# Side-chain swaps in a nanobody designed against HPr

The target was the phosphocarrier protein HPr from Lachnospiraceae.

Target sequence: MVSKKIVINNDLGIHLRPAGKLADAGMHYSCSIYLARNGKRVNGKSLLSILSLGIKKGYEVEIQCDGKDEQEALDAFVKILEDNG

Starting nanobody, numbered sequentially along the chain: QVQLQESGGGLVQAGGSLRLSCAASGQTSSIKAMGWFRQAPGKEREFVALIIIREGLTYYADSVQGRFTISRDNAETTVYLQMNSLKPEDTAVYYCAASLSLAALYPEDYDYWGQGTQVTVSS

Backbone model:
């Protein structure tokens, strides 16, 4: 398992567009992918689950990936969250 | 490929209602989101509403929230925009669009576009 904490800089947080990019990207990986904050942990491949976290600008979120392609999945999720909103 | 055909535009009095339809044909199983955009003369094309096909999740621009409703038929090949409490500011050409991606908010996120249908709201 690999993980990384990232602070969300997008003014709208993890809204529909970045959440959609994450769900789309996650479908390309066989590992389990989770987003976690404040003890709540959701499936990172599920659009509705990602949105349910209600992540806003300035929040710290943890990305957790566990499986064969875990590092590639982590890198992809980090890039999506750092690039745009 | 995907073809989109809008219908239902026209002239309506302020406070009135219209229902727009967008029929999708072709390789529609690949569509993940459908949305409505509008463009008034001299303005940029702006987001109005979208629906994520699989989840049925809907999003609206602030300017239409509570007045407009996006929905789809049971076959998921036609989406509708019910427009209530129309205002002169809603006057625009309305475009249907379809996206192969769940990241479907801005015009550049959409892969297929209809030709547009005119909506004119008179006071």
């Amino acid at each position: 398992m690999v993980s990384k904490k990232i602070v969300i800089n997008n003014d709208l947080g993890i809204h529909l567009r970045p959440a959609g990019k994450l769900a789309d990207a996650g479908m390309h990986y066989s590992c389990s992918i989770y987003l976690a904050r404040n003890g709540k942990r959701v499936n990172g491949k599920s659009l509705l689950s990602i949105l349910s976290l209600g992540i806003k600008k300035g929040y710290e979120v943890e990305i957790q990936c566990d499986g064969k392609d875990e590092q590639e999945a982590l890198d992809a999720f980090v890039k999506i969250l750092e690039d745009n909103g | 490929q995907v073809q989109l055909q809008e219908s239902g535009g026209g002239l309506v009095q302020a406070g009135g209602s219209l229902r727009l339809s967008c029929a999708a044909s072709g390789q529609t199983s690949s569509i993940k989101a459908m949305g409505w955009f509008r463009q008034a003369p001299g303005k940029e094309r702006e987001f109005v509403a979208l629906i994520i096909i699989r989840e049925g999740l809907t999003y609206y621009a602030d300017s239409v929230q509570g007045r407009f409703t996006i929905s789809r038929d049971n076959a998921e090949t036609t989406v509708y925009l019910q427009m209530n409490s129309l205002k002169p500011e809603d006057t625009a050409v309305y475009y249907c669009a379809a996206s192969l991606s769940l990241a479907a908010l801005y015009p550049e996120d959409y892969d297929y576009w209809g030709q547009g249908t005119q909506v004119t709201v008179s006071s």

All structures and outcomes here were computational predictions, not laboratory measurements.

## 1. Mutant A104P

The A104P variant was predicted to lose much of the affinity of the starting design, which remained the reference. Binder A104, in CDR3, had only grazed target L16, yet the mutant could not be placed reliably. Proline restricts the backbone and lacks an amide hydrogen, so it may have distorted the loop.

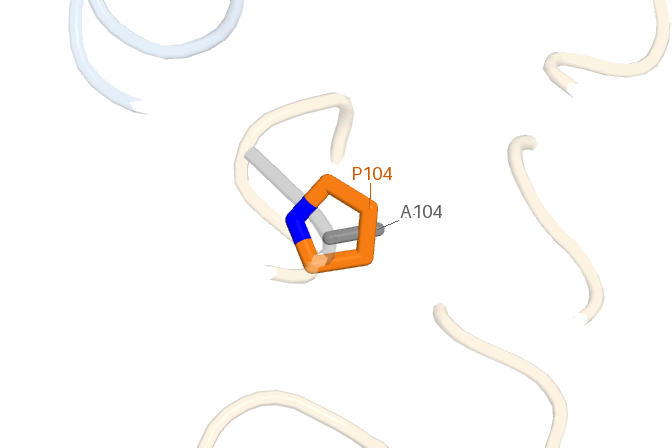
A104P overlaid on the reference pose, with the old side chain gray and the new one orange; target residues, blue in other close-ups, are too distant to appear. Throughout, dashed lines are the polar contacts of just the one model drawn; only those that persist from model to model count as bonds in the text.

## 2. Mutant S101N/L102I

Given S101N and L102I, predicted binding dropped sharply. In the reference, binder S101 and the backbone of L102 hydrogen-bonded to target D24, while the leucine lay against target G20 and D24. The mutant had no dependable binding mode. A longer polar group or a β-branched neighbor may have fitted this helix poorly, but their effects were not separated.

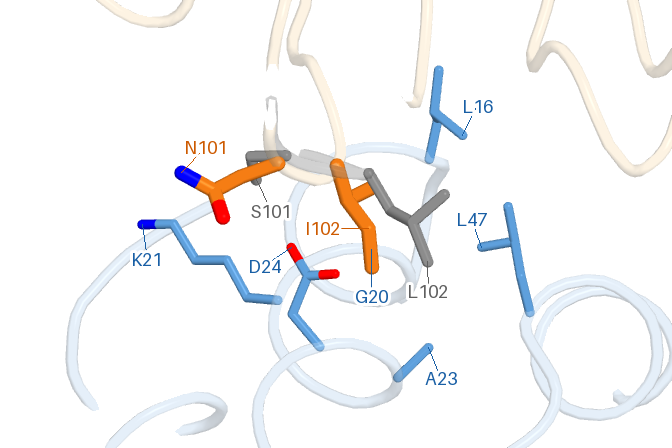
S101N and L102I overlaid on the reference pose, with target L16, G20, K21, A23, D24 and L47.

## 3. Mutant Y59R/L105E

With Y59R and L105E, engagement with the target was expected to be enhanced. In CDR2, Y59 had rested on target L16, which arginine only brushed. In CDR3, L105 had scarcely reached target H15 and R17, whereas glutamate settled against R17, although binder D109 lost its packing there. An acid plausibly suited this basic patch, but neither swap was tested alone. Both were carried into the new reference.

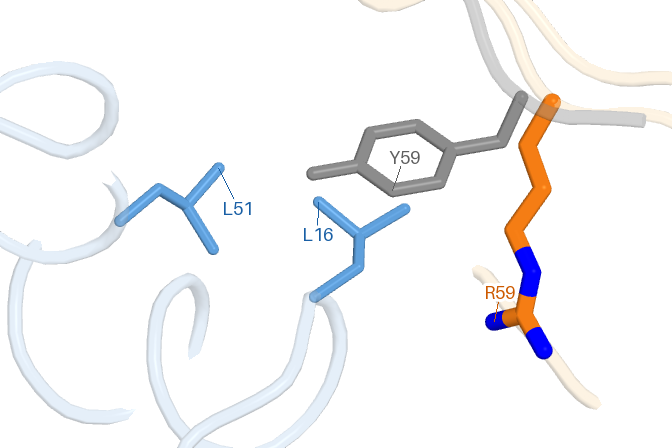
Y59R with target L16 and L51.

## 4. Mutant K32R/L50I

Together, K32R and L50I greatly reduced modelled binding. Binder K32, in CDR1, had formed a salt bridge with target D24, and L50, in CDR2, had packed against target L16. Although the swaps preserved charge and hydrophobicity, no convincing complex emerged, suggesting that side-chain shape mattered at one or both sites.

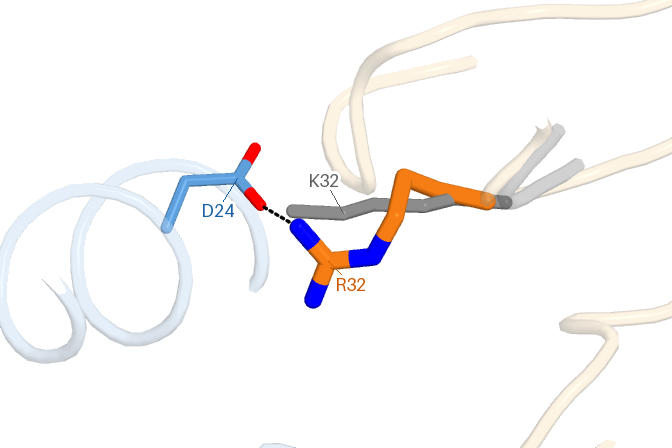
K32R with target D24.

## 5. Mutant A103I/E105S

The A103I/E105S variant suffered a large loss of predicted affinity. Binder A103 had sat against target R17 and K21, and E105 against R17; after the swaps, the nanobody's position was uncertain. Isoleucine may have crowded the helix, or serine may have lacked the reach and charge of glutamate.

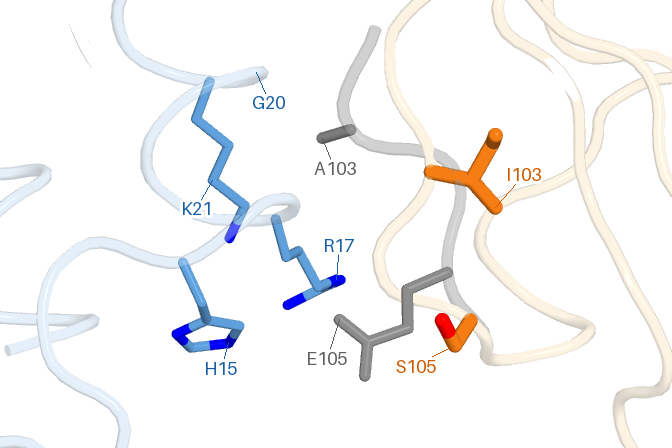
A103I and E105S overlaid on the reference pose, with target H15, R17, G20 and K21.

## 6. Mutant G56A/D111N

Given G56A and D111N, computed binding rose substantially. Neither position, in CDR2 and CDR3 respectively, touched the target consistently before or after. Elsewhere, binder E105 gained hydrogen bonds to target H15 and the backbone of R17. The swaps may have adjusted the loops indirectly, though their individual roles were unresolved. This mutant became the reference.

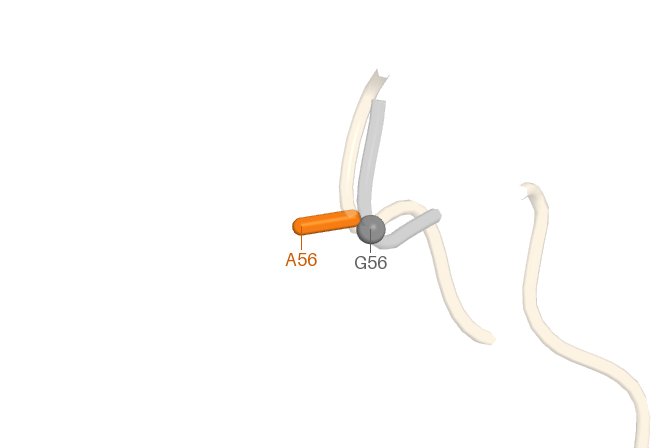
G56A, with no target residue near enough to be drawn.

## 7. Mutant I52T/D109Y

Once the binder took on I52T and D109Y, its engagement was expected to be severely impaired. Binder I52 had made a hydrophobic contact with target L47, and D109 had packed against target R17 and formed a salt bridge with it. No reliable pose remained. Threonine offered less nonpolar surface and tyrosine had no negative charge, so either could have contributed.

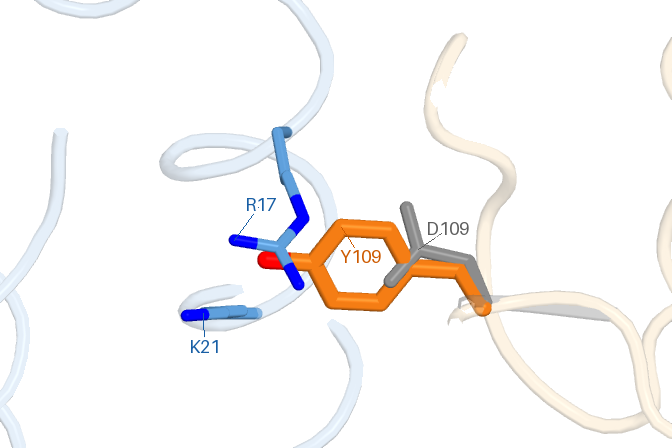
D109Y overlaid on the reference pose, with target R17 and K21.

## 8. Mutant S101T/A104G

The S101T and A104G swaps strongly reduced predicted binding. Binder S101 had hydrogen-bonded to target D24, and A104 had lightly touched target L16, but the mutant's contacts could not be assigned with confidence. Threonine retained a hydroxyl, so its extra methyl group, or the flexibility added by glycine, may have unsettled CDR3.

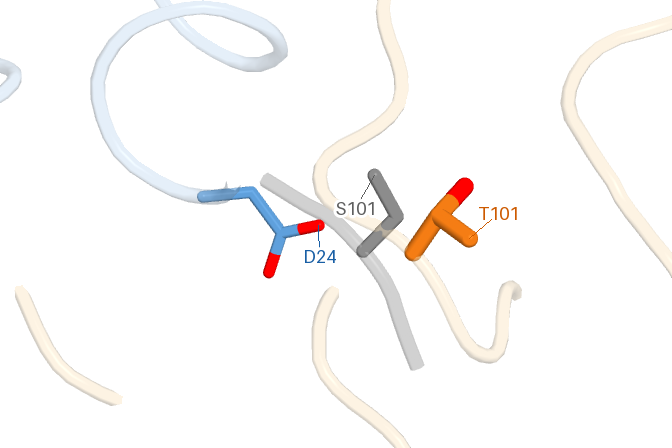
S101T with target D24.

## 9. Mutant K32R/S101H

The K32R/S101H variant lost a great deal of computed affinity. Binder R32 did not maintain lysine's salt bridge to target D24, and H101 merely skimmed that residue where serine had hydrogen-bonded. Binder R59 gained packing on target L16, and A103 traded its contact with target R17 for a backbone hydrogen bond to D24. Meanwhile, binder E105 lost its hydrogen bonds to target H15 and R17, suggesting that a disturbance near D24 had spread along CDR3.

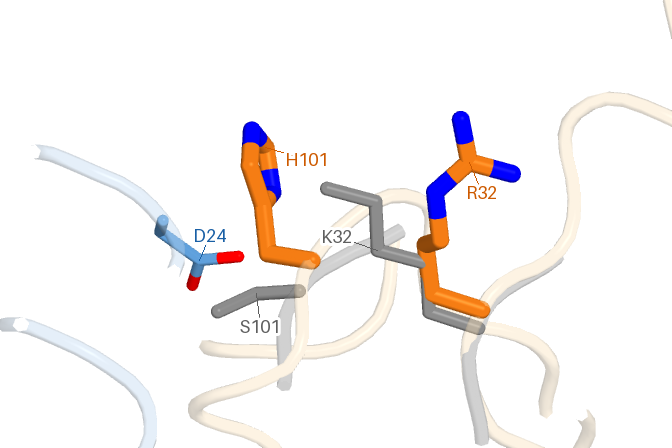
K32R and S101H with target D24.

## 10. Mutant E55Q/E105F

With E55Q and E105F, modelled binding fell steeply. Binder Q55 lay against target L47 and L48, just as glutamate had. F105 still touched target R17 but gave up packing on L16 and the hydrogen bonds to H15 and the R17 backbone. This pointed to the missing carboxylate at binder position 105, although a cost from E55Q was not excluded.

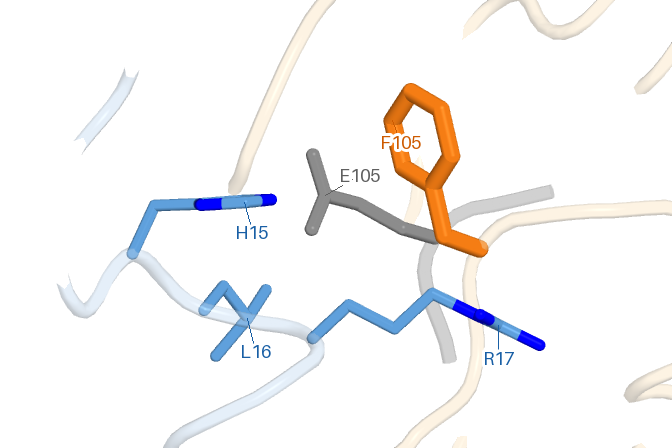
E105F with target H15, L16 and R17.

## 11. Mutant P107L

When the binder took on P107L, its engagement was predicted to improve. Neither residue at this CDR3 position made lasting contact with the target. However, binder E105 and Y106 both gained packing against target H15, and E105 added a hydrogen bond to the backbone of target L16. Removing proline's constraint may have let these neighbors settle closer. P107L was retained in the new reference.

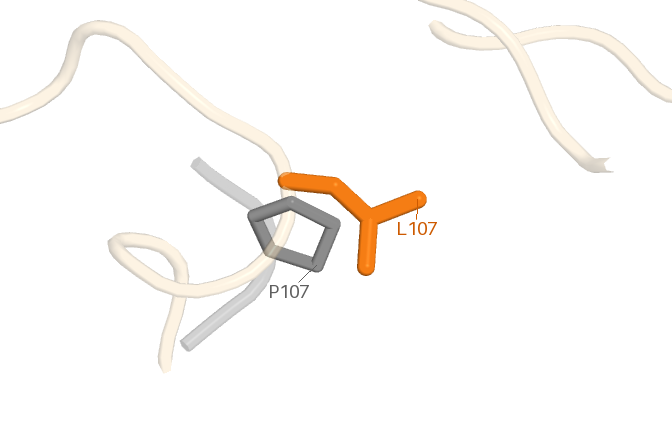
P107L, with no target residue within drawing distance.

## 12. Mutant E105I

On its own, E105I greatly reduced predicted binding. Isoleucine still lay against target L16 and R17, but could not hydrogen-bond to their backbone or to H15 as glutamate had. Binder L57, Y106 and D109 also lost packing on target L48, H15 and R17, respectively. As with leucine and phenylalanine here, nonpolar contact seemed a poor substitute for a carboxylate anchoring the loop.

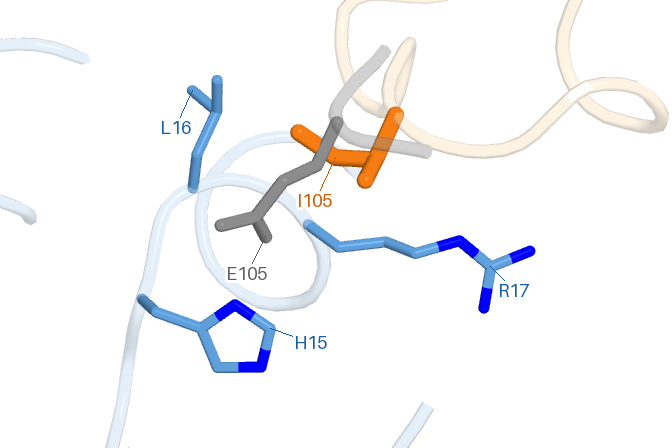
E105I with target H15, L16 and R17.

## 13. Mutant L102F/A103Y

The L102F/A103Y variant was computed to have far lower affinity. Binder L102 had nestled among target G20, A23, D24 and L47, and A103 against target R17, G20 and K21. The mutant found no well-defined placement. Because G20 has no side chain, it probably allowed a close approach that one or both aromatic rings obstructed.

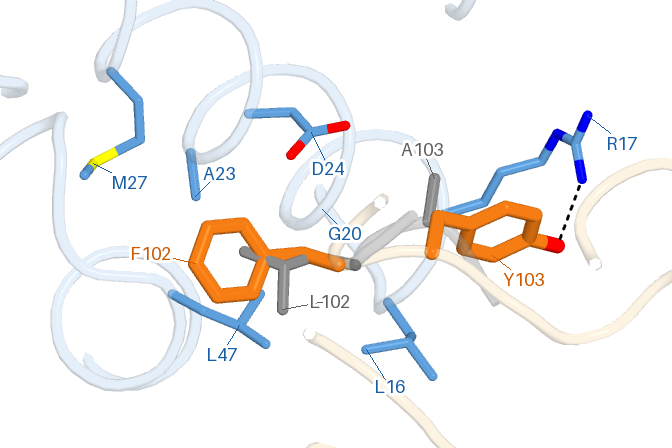
L102F and A103Y with target L16, R17, G20, A23, D24, M27 and L47.

## 14. Mutant L57M/A103Y

Given L57M and A103Y, expected binding dropped heavily. Binder L57 had leaned on target L48, and A103 on the helix around target G20, but the mutant's pose was unreliable. Every enlargement of A103 had now accompanied a large loss, consistent with crowding, although each had come with another swap.

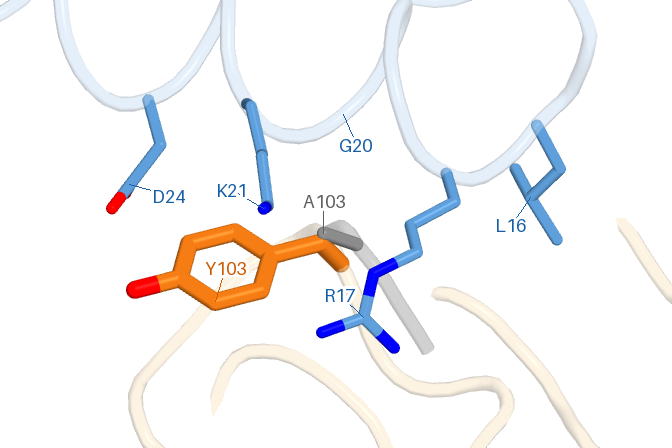
A103Y with target L16, R17, G20, K21 and D24.

## 15. Mutant L57K

With L57K, engagement was predicted to be much weaker. Binder L57 had covered target L48, and no trustworthy complex was obtained with lysine in its place. A charged, flexible side chain was probably ill suited to this leucine-rich surface.

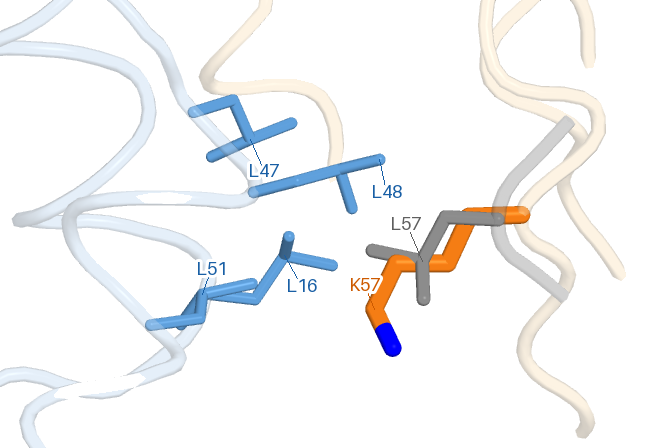
L57K with target L16, L47, L48 and L51.

## 16. Mutant D109K

The D109K swap sharply reduced modelled binding. Binder D109 had rested against target R17 in a salt bridge, whereas the mutant could not be positioned with confidence. Reversing the charge likely replaced attraction with repulsion.

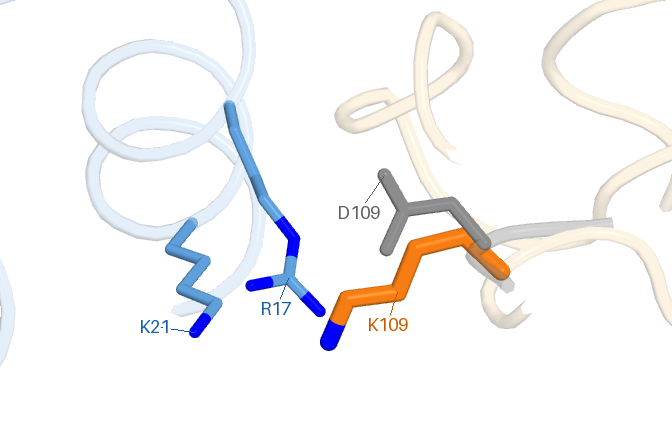
D109K overlaid on the reference pose, with target R17 and K21.

## Final design and target preferences

The best design was mutant 11, carrying G56A, Y59R, L105E, P107L and D111N. It was predicted to bind far better than the starting nanobody, and its interface was modelled with confidence.

Final sequence: QVQLQESGGGLVQAGGSLRLSCAASGQTSSIKAMGWFRQAPGKEREFVALIIIREALTRYADSVQGRFTISRDNAETTVYLQMNSLKPEDTAVYYCAASLSLAAEYLEDYNYWGQGTQVTVSS

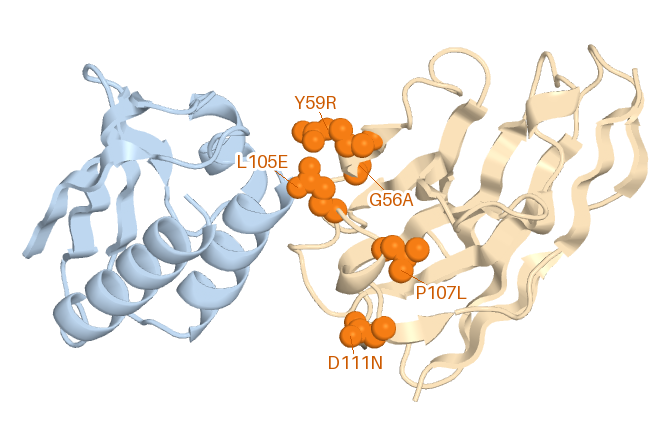
The final complex, with the target pale blue, the binder pale orange and side chains that differ from the start shown as orange spheres.

The predictions favored acidic CDR3 side chains around target H15 to R17. Binder E105 hydrogen-bonded to H15 and the adjoining backbone, and D109 paired with R17; single swaps supported both choices. The aromatic binder residue Y106 added packing there. Along the target helix, the preferred arrangement was leucine at binder position 102 and a small alanine at 103 over target G20, with binder K32 and S101 engaging target D24, although these positions were varied only in paired swaps.

In CDR2, the favored design kept hydrophobic L50, I52 and L57, alongside E55, against target L16, L47 and L48. Changes without direct contact also helped, namely P107L and the G56A/D111N pair, apparently by seating binder E105 better.

The predictions disfavored nonpolar residues at binder position 105, lysine at 57 or 109, and proline at 104. Less conclusively, they argued against added bulk at 101 to 103 and against arginine in place of K32.